Client: My target is a helix-turn-helix protein from Cohaesibacter, possibly a single domain of it. The site mixes charged side chains with aromatic ones, so how does an antibody Fv cover the oily parts while satisfying the charges beside them?
Target: MCDSGHPLQVFMDLKKWKQIEAADALGCAASTISRILKDDRWPPAEMINAVEHLSCGAITFQSFQAYFRNQEAGDAA
Starting Fv: VH: EVQLVESGGGLVQPGGSLRLSCAASGFTFSKYWMSWVRQAPGKGPEWVANIKSDDGDTHYVDSVKGRFTISRDNAKNSLYLQMNSLRAEDTAVYYCAREGKHTYYFAYWGQGTLVTVSS VL: DIQMTQSPSSLSASVGDRVTVTCRASEFTYSLVNWYQQKPGKAPKVLIYAFSLLASGVPSRFSGSGSGTDFTLTISSLQPEDFATYYCQQVYDDTFTFGQGTKLEIK

Modelled complex:
């Protein structure tokens, strides 16, 4: 039940999309997706909105909060 | 421990120029996005500019676009703000701040350096 | 253009009180909202990041909440050291906007 990966990656896995297909659907460059995932960072607001819409609520704003709470806790030391 | 030390503030006339520096230590400088944030006397903070961990991507608040240039030297662990065409409303304490690695917030701030723009 | 409006602009309260500071965005976004405390002569200090996540070393009496356009910072039991000015901050696409501040005075 609990996903441990970056919610953008979880979304792509759910859709069975590679980065270029996700980039097309989200209206951005594939390098934008690659950098967000590589750097493990919070995505742009428009991207989160699109992911929530395109996943029909399976990946939500709260999914991103939960993931990044864990990442920031792991980096606190 | 993380330390950020600003320098280069001072008194300058309108239309003048000033270059601020921030010396960073206690962390891997090249991995973090860095910001300048200013605070005018009696006012709240105003974010001024940031620069991503490479030298390529920068952002500025509209009021300083075309006048201020943020830059960094990762080999020297240093952040810079070149301020040209200074105006009285640029008078403020200028802080160097480190952005969060995964989310965008300022956990570490320097002590600030005062810039006064006055005739 | 996203604007952040804090209310109240100032507030007086007693030690032990529950205090709430509100920040309103001018339009709905999925932006990050952070909260800072600033004492006179000091740089701001982050309290809450990403809406409700407590920063390292911040007492648990501080909490953040909210959604849509309305966000709150709550101090569950005010302490003497909480006398300060509080700022919200919105993050939108790699840029930052601070609210104008709420000055908290202890009666």
């Amino acid at each position: 039940m609990c996903d441990s990966g970056h919610p953008l990656q979880v979304f792509m896995d759910l859709k069975k999309w590679k980065q270029i297909e996700a980039a097309d659907a989200l209206g951005c460059a594939a390098s934008t997706i690659s950098r967000i995932l590589k750097d493990d960072r919070w995505p742009p607001a428009e991207m989160i909105n699109a992911v929530e819409h395109l996943s029909c609520g399976a990946i939500t704003f709260q999914s991103f909060q939960a993931y990044f709470r864990n990442q920031e806790a792991g980096d606190a030391a | 421990e993380v330390q950020l030390v600003e320098s280069g503030g001072g008194l300058v006339q309108p239309g003048g120029s000033l270059r601020l520096s921030c010396a960073a230590s206690g962390f891997t400088f090249s991995k973090y996005w860095m910001s300048w944030v200013r605070q005018a006397p009696g006012k709240g903070p105003e974010w001024v500019a940031n620069i991503k961990s490479d030298d390529g991507d920068t952002h500025y608040v509209d009021s300083v676009k075309g006048r201020f240039t943020i830059s960094r030297d990762n080999a020297k662990n240093s952040l810079y703000l070149q301020m040209n065409s200074l105006r009285a409303e640029d008078t403020a304490v200028y802080y160097c701040a480190r952005e969060g690695k995964h989310t965008y917030y300022f956990a570490y701030w320097g002590q600030g350096t005062l810039v006064t723009v006055s005739s | 253009d996203i604007q952040m409006t804090q209310s109240p602009s100032s507030l007086s309260a007693s030690v032990g009180d529950r205090v709430t500071v509100t920040c309103r965005a001018s339009e709905f976004t999925y932006s990050l909202v952070n909260w800072y405390q600033q004492k006179p002569g000091k740089a701001p200090k982050v309290l809450i990041y990403a809406f409700s996540l407590l920063a390292s070393g911040v007492p648990s009496r501080f909490s953040g909440s909210g959604s849509g356009t309305d966000f709150t910072l709550t101090i569950s039991s005010l302490q003497p050291e909480d006398f300060a000015t509080y700022y919200c901050q919105q993050v939108y696409d790699d840029t930052f906007t601070f609210g104008q501040g709420t000055k908290l005075e202890i009666k």

Consultant: In the starting model, CDR-H3 lies against a target loop carrying Asp40, Arg41 and Trp42, and a helix carrying Phe68 and Glu72. The light chain reaches Asn49, Phe61 and Gln65. H: and L: mark the binder's heavy and light chains, each numbered sequentially, and unprefixed residues are the target's. Every structure and outcome here is computed, not measured.

Client: Can I order L:p.Tyr30Arg without worrying about losing binding?

Consultant: Yes, predicted binding holds steady. This CDR-L1 tyrosine touches Ala45, Ile48, Asn49 and Phe61 and hydrogen-bonds to Asn49 and Glu52. Arginine stays against Asn49 and forms a salt bridge with Glu52, perhaps offsetting the lost ring. The starting design stays.

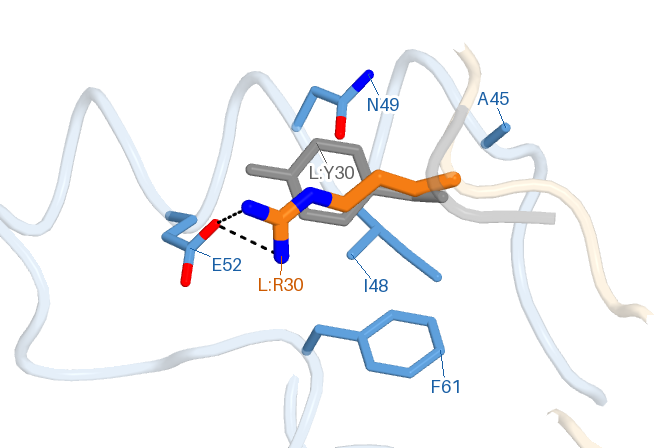
L:p.Tyr30Arg near Ala45, Asn49, Glu52 and Phe61, with the old side chain gray, the new one orange and target residues blue. The close-ups each come from a single predicted structure, whose polar contacts are dashed; the text counts only contacts that most of the models share.

Client: True or false: H:p.Trp33Tyr/H:p.Lys101Arg would cost some binding.

Consultant: False, it gains predicted binding and becomes the best design so far. In CDR-H1, H:Tyr33 keeps tryptophan's contact with Arg41 and adds a hydrogen bond to Asp39. In CDR-H3, H:Arg101 keeps the backbone bond to Arg41 and reaches the backbone of Asp39, while H:Glu99 gains a salt bridge with Arg41. Either change could be responsible.

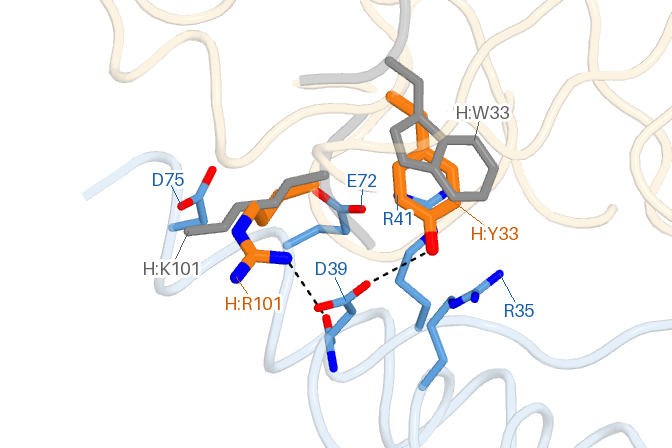
H:p.Trp33Tyr/H:p.Lys101Arg near Asp39, Arg41 and Glu72.

Client: Any binding benefit from H:p.Glu99Asp/H:p.Tyr105Arg/L:p.Tyr92Arg/L:p.Asp93Tyr?

Consultant: None, it's a large predicted liability. Beforehand, H:Glu99 pairs with Arg41, H:Tyr105 bonds to Glu72, and in CDR-L3, L:Tyr92 bonds to Glu46 while L:Asp93 grazes it. The variant cannot be placed reliably on the target, so I can't single out a cause.

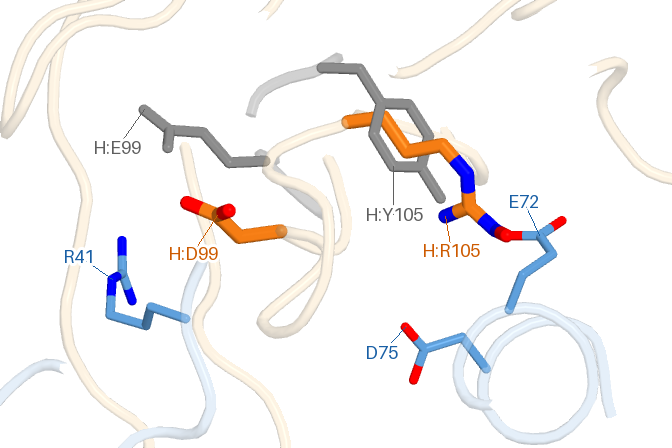
H:p.Glu99Asp/H:p.Tyr105Arg near Arg41, Glu72 and Asp75.

Client: Can I order H:p.Asp57Arg/L:p.Leu32Asn/L:p.Tyr49Gly/L:p.Asp93Asn without losing binding?

Consultant: Yes, modelled binding stays level, and nothing is carried forward. In CDR-H2, a salt bridge to Arg35 becomes a meeting of like charges. L:Leu32's contact with Trp42 goes, as do framework L:Tyr49's with Glu72 and L:Asp93's faint ones. L:Phe28 newly meets Phe61, but the contacts hardly explain why so much is tolerated.

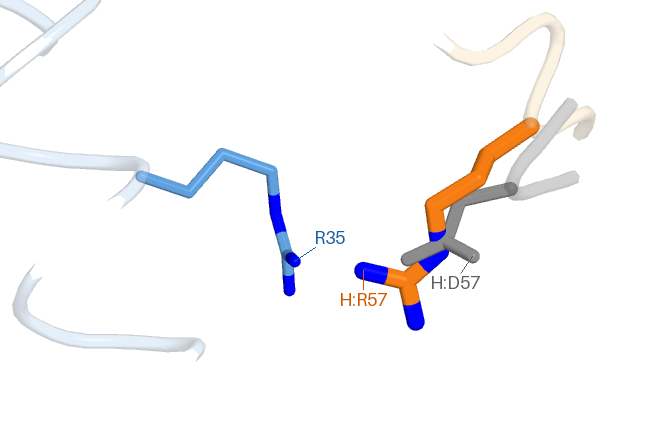
H:p.Asp57Arg beside Arg35.

Client: True or false: H:p.Thr103Val would weaken binding.

Consultant: False, the predicted gain is large, making this the best design so far. This CDR-H3 position rests against Trp42 and Phe68. Valine is about threonine's size, with a methyl in place of the hydroxyl. It gives up the side-chain hydrogen bond to Glu72 but still touches that residue and keeps the backbone bond, and H:Arg101 gains a backbone bond there too. A nonpolar group probably suits the aromatic neighbors better.

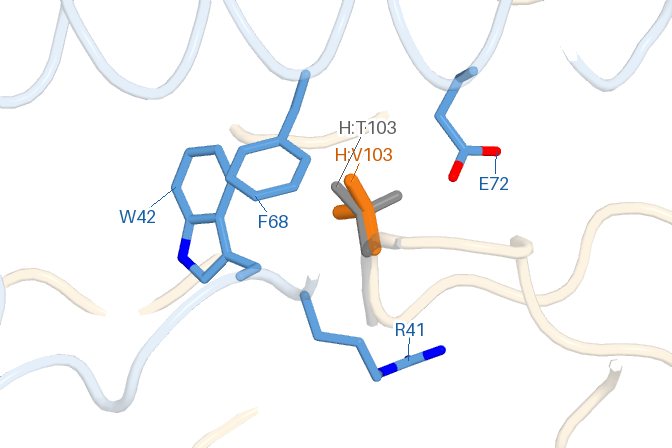
H:p.Thr103Val among Arg41, Trp42, Phe68 and Glu72.

Client: Does L:p.Phe51Thr bring any benefit?

Consultant: No benefit and no harm are predicted, so L:Phe51 stays. Both side chains touch Phe61 from CDR-L2, suggesting that this contact doesn't need a ring.

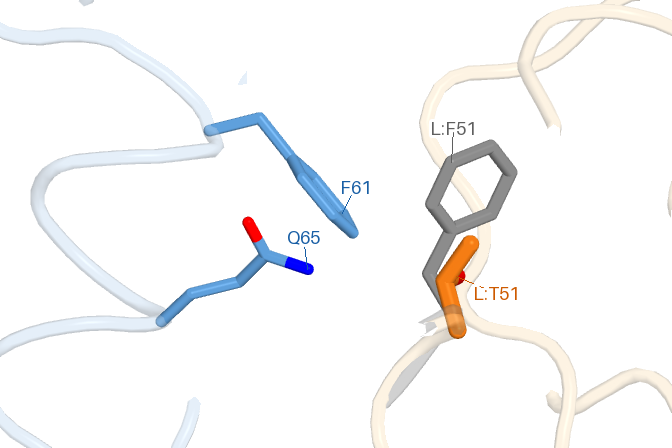
L:p.Phe51Thr near Phe61 and Gln65.

Client: Is H:p.Val103Arg safe to order?

Consultant: No, predicted binding drops sharply. Valine nestles against Trp42, Phe68 and Glu72, whereas the arginine variant has no dependable placement. Although Glu72 offers an opposite charge, a long, charged side chain probably fits this aromatic patch poorly.

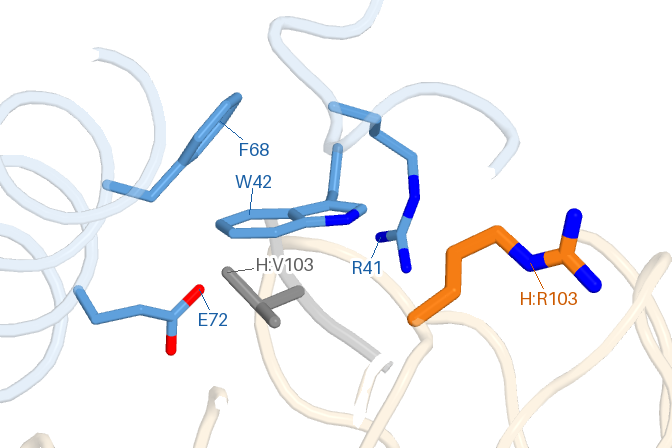
H:p.Val103Arg laid onto the earlier design's pose, near Trp42, Phe68 and Glu72.

Client: True or false: H:p.Glu99Asp alone would cost binding.

Consultant: True, predicted binding falls. This CDR-H3 glutamate now only brushes Arg41, and the shorter aspartate forms a salt bridge with it. That looks favorable, so the contacts don't explain the loss.

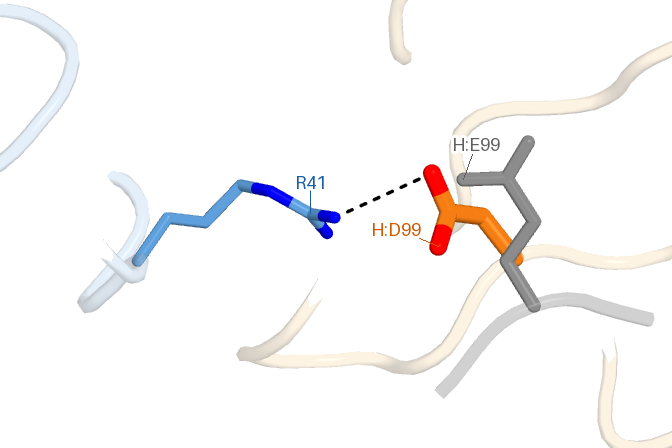
H:p.Glu99Asp beside Arg41.

Client: Any benefit from H:p.His102Asp/H:p.Tyr105Asn/L:p.Leu32Ile/L:p.Leu53Lys?

Consultant: None, it's a severe liability in the prediction. H:His102 ordinarily bonds to Asp40, Trp42, Glu72 and Asp75, H:Tyr105 holds Glu72, L:Leu32 touches Trp42, and L:Leu53 meets Gln65 and Arg69. No trustworthy complex emerges for the variant. Aspartate among acids, or lysine beside Arg69, could be repelled, but neither is tested alone.

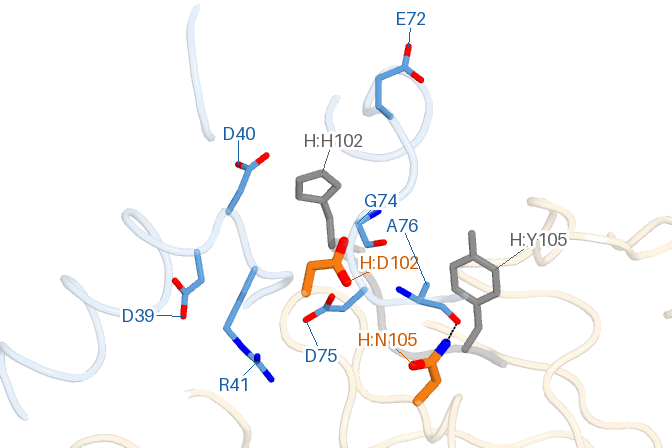
H:p.His102Asp/H:p.Tyr105Asn near Asp40, Arg41, Glu72 and Asp75.

Client: Can I order L:p.Tyr30Trp without losing binding?

Consultant: Yes, binding is expected to hold, though the change isn't kept. Tyrosine by now touches only Asn49. The larger ring adds Ala45, while H:Asp57 loses its salt bridge with Arg35.

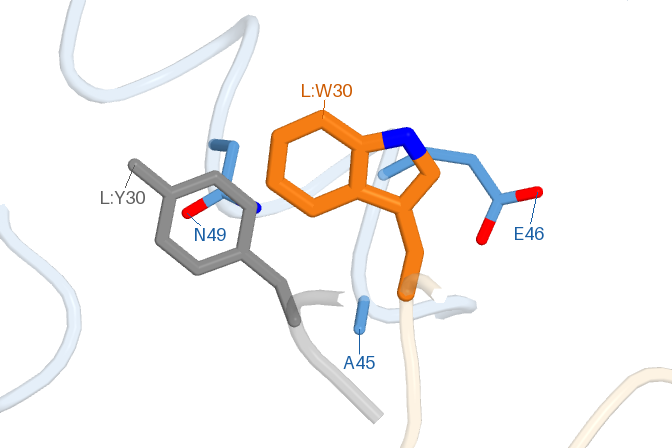
L:p.Tyr30Trp near Ala45, Glu46 and Asn49, with the old binder laid onto the new pose.

Client: True or false: L:p.Tyr30Leu would cost binding.

Consultant: False, predicted binding is retained, and tyrosine again stays. Leucine leaves Asn49 and only skims Ala45. The heavy chain also loses its contacts with Arg35 and H:Gly100's backbone bond to Arg41. With such different side chains tolerated, L:30 seems to carry little of the interface.

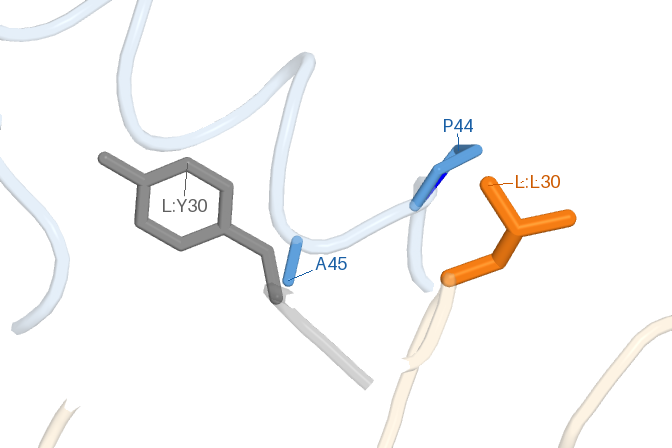
L:p.Tyr30Leu near Pro44 and Ala45, with the old binder laid onto the new pose.

Client: Is there anything to gain from H:p.Arg101Tyr?

Consultant: No, it's a major predicted liability. Arginine touches Asp75 and makes backbone bonds to Arg41 and Glu72, and tyrosine keeps only the bond to Arg41. The Arg35 contacts and H:Gly100's bond also go, but they vanish harmlessly with L:p.Tyr30Leu. The likelier cause is losing a flexible, positive side chain near acidic residues.

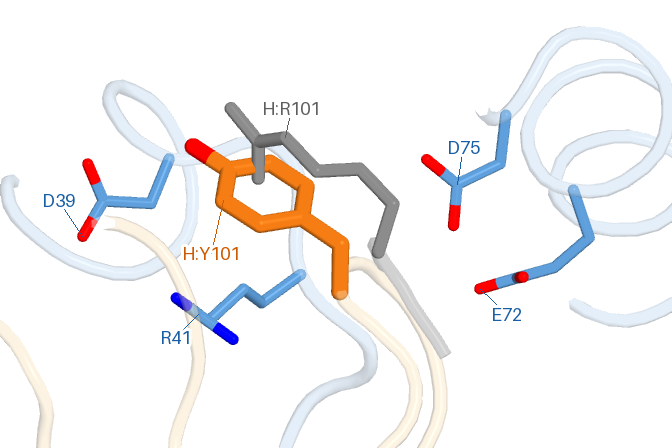
H:p.Arg101Tyr near Asp39, Arg41, Glu72 and Asp75.

Client: Can I order H:p.Ala107Lys/L:p.Tyr30Lys/L:p.Ala55Gln/L:p.Thr95Ile without worrying about binding?

Consultant: Yes, predicted binding improves, and this becomes the best design so far. In CDR-H3, H:Lys107 just reaches Glu72 and Asp75, where alanine makes no lasting contact. L:Lys30 keeps the Asn49 contact and adds a hydrogen bond, while L:55 and L:95 stay clear of the target before and after. Framework H:Val2 gains Ala77, and H:Asp57 loses its bridge to Arg35. Positive charge near the acids may help, but the credit belongs to the set.

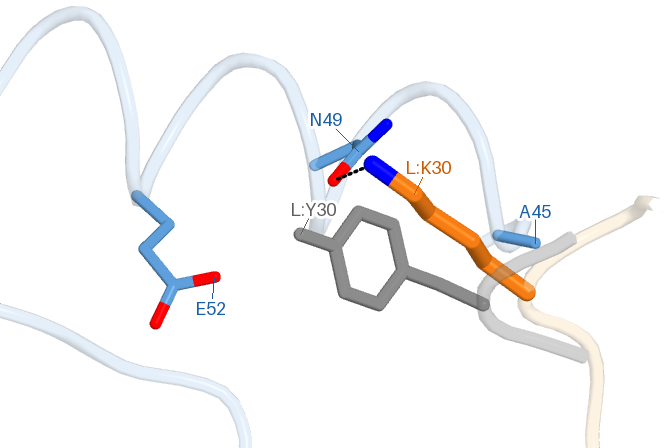
L:p.Tyr30Lys near Ala45, Asn49 and Glu52.

Client: True or false: L:p.Tyr92Glu would weaken binding.

Consultant: False, modelled binding is about unchanged, so L:Tyr92 stays. Tyrosine lies against Glu46 and hydrogen-bonds to it, whereas glutamate makes no stable contact. H:Asp55 gains a salt bridge with Arg35, which may compensate, or the Glu46 contact may matter little.

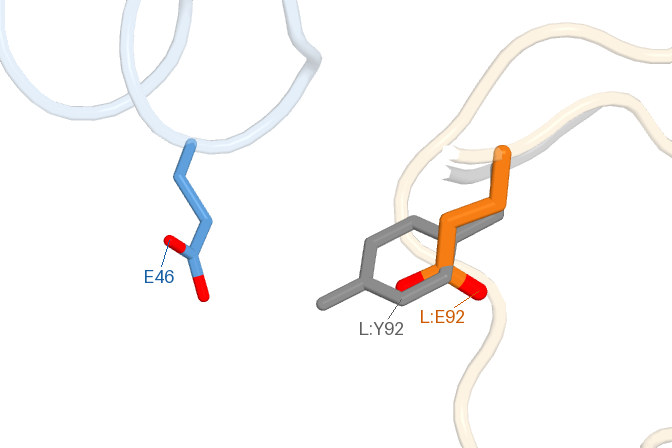
L:p.Tyr92Glu beside Glu46.

Client: Any binding benefit from H:p.Tyr32Trp/H:p.Tyr105His?

Consultant: None, it's a predicted liability. H:Tyr32 in CDR-H1 hydrogen-bonds to Asp75 and the backbone of Ala77, while tryptophan merely rests against Asp75. H:His105 scarcely reaches Glu72, which tyrosine both covers and bonds to, and H:Arg101 and H:His102 also lose contacts there. New contacts appear elsewhere, but apparently don't make up for these. Either change could be to blame.

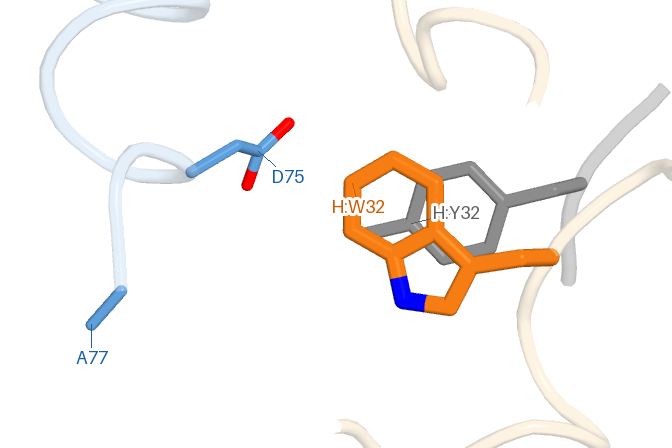
H:p.Tyr32Trp near Asp75 and Ala77.

Client: Can I safely order H:p.Glu99Asp on the current design?

Consultant: No, predicted binding drops here too. A glancing contact with Arg41 again becomes a salt bridge, and H:Tyr33 gains a bond to Asp39 and L:Lys30 a bridge to Glu52. The contacts leave the loss unexplained, and they show that more polar pairs need not mean a better design.

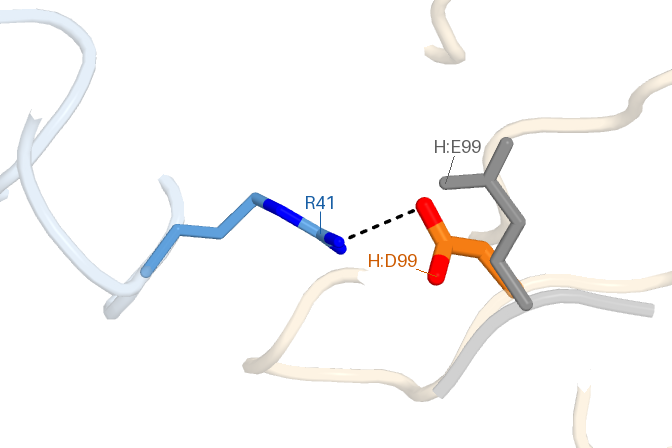
H:p.Glu99Asp beside Arg41 in the later design.

Client: True or false: H:p.Arg98Lys/H:p.Val103Leu/H:p.Lys107Arg/H:p.Tyr108Asn would cost binding.

Consultant: True, and the predicted loss is large. Among these CDR-H3 changes, H:Leu103 keeps valine's contacts, and H:Arg107 turns a faint contact with Glu72 into a salt bridge. H:98 and H:108 lose their light touch on Ala77, and the contacts of H:Val2 with Ala77, H:Tyr32 with Asp75 and L:Ala50 with Trp42 disappear. The changes may disturb the loop's shape, but none is isolated.

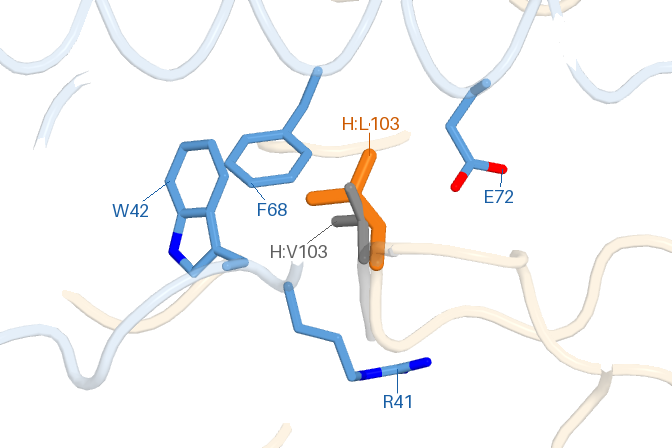
H:p.Val103Leu among Arg41, Trp42, Phe68 and Glu72.

Client: Which design is best overall?

Consultant: The one carrying H:p.Trp33Tyr/H:p.Lys101Arg/H:p.Thr103Val/H:p.Ala107Lys/L:p.Tyr30Lys/L:p.Ala55Gln/L:p.Thr95Ile. It is predicted to bind far better than the start, with a confidently modelled interface.
Final Fv: VH: EVQLVESGGGLVQPGGSLRLSCAASGFTFSKYYMSWVRQAPGKGPEWVANIKSDDGDTHYVDSVKGRFTISRDNAKNSLYLQMNSLRAEDTAVYYCAREGRHVYYFKYWGQGTLVTVSS VL: DIQMTQSPSSLSASVGDRVTVTCRASEFTKSLVNWYQQKPGKAPKVLIYAFSLLQSGVPSRFSGSGSGTDFTLTISSLQPEDFATYYCQQVYDDIFTFGQGTKLEIK

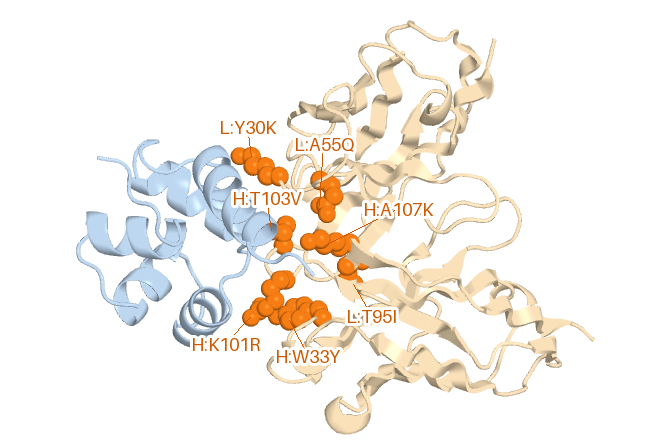
The final complex, with the target pale blue, the binder pale orange and side chains that differ from the start as orange spheres.

Client: So what does this target want from a binder?

Consultant: The predictions favor an interface carried by CDR-H3, with backbone hydrogen bonds to Arg41, Trp42 and Glu72. The clearest preferences are a compact, nonpolar valine at H:103 against Trp42 and Phe68, and a positive side chain such as arginine at H:101 near Asp75. They also favor keeping H:His102 beside Asp40 and the hydrogen-bonding tyrosines at H:32 and H:105, although that evidence comes from combined changes. L:30, L:51 and L:92 tolerate quite different side chains, and salt bridges to Arg35 appear dispensable.

The predictions argue against arginine at H:103, tyrosine at H:101, and aspartate at H:99 despite its salt bridge. They favor keeping the aromatic patch covered by a nonpolar side chain, with charged and hydrogen-bonding groups facing the acids around it.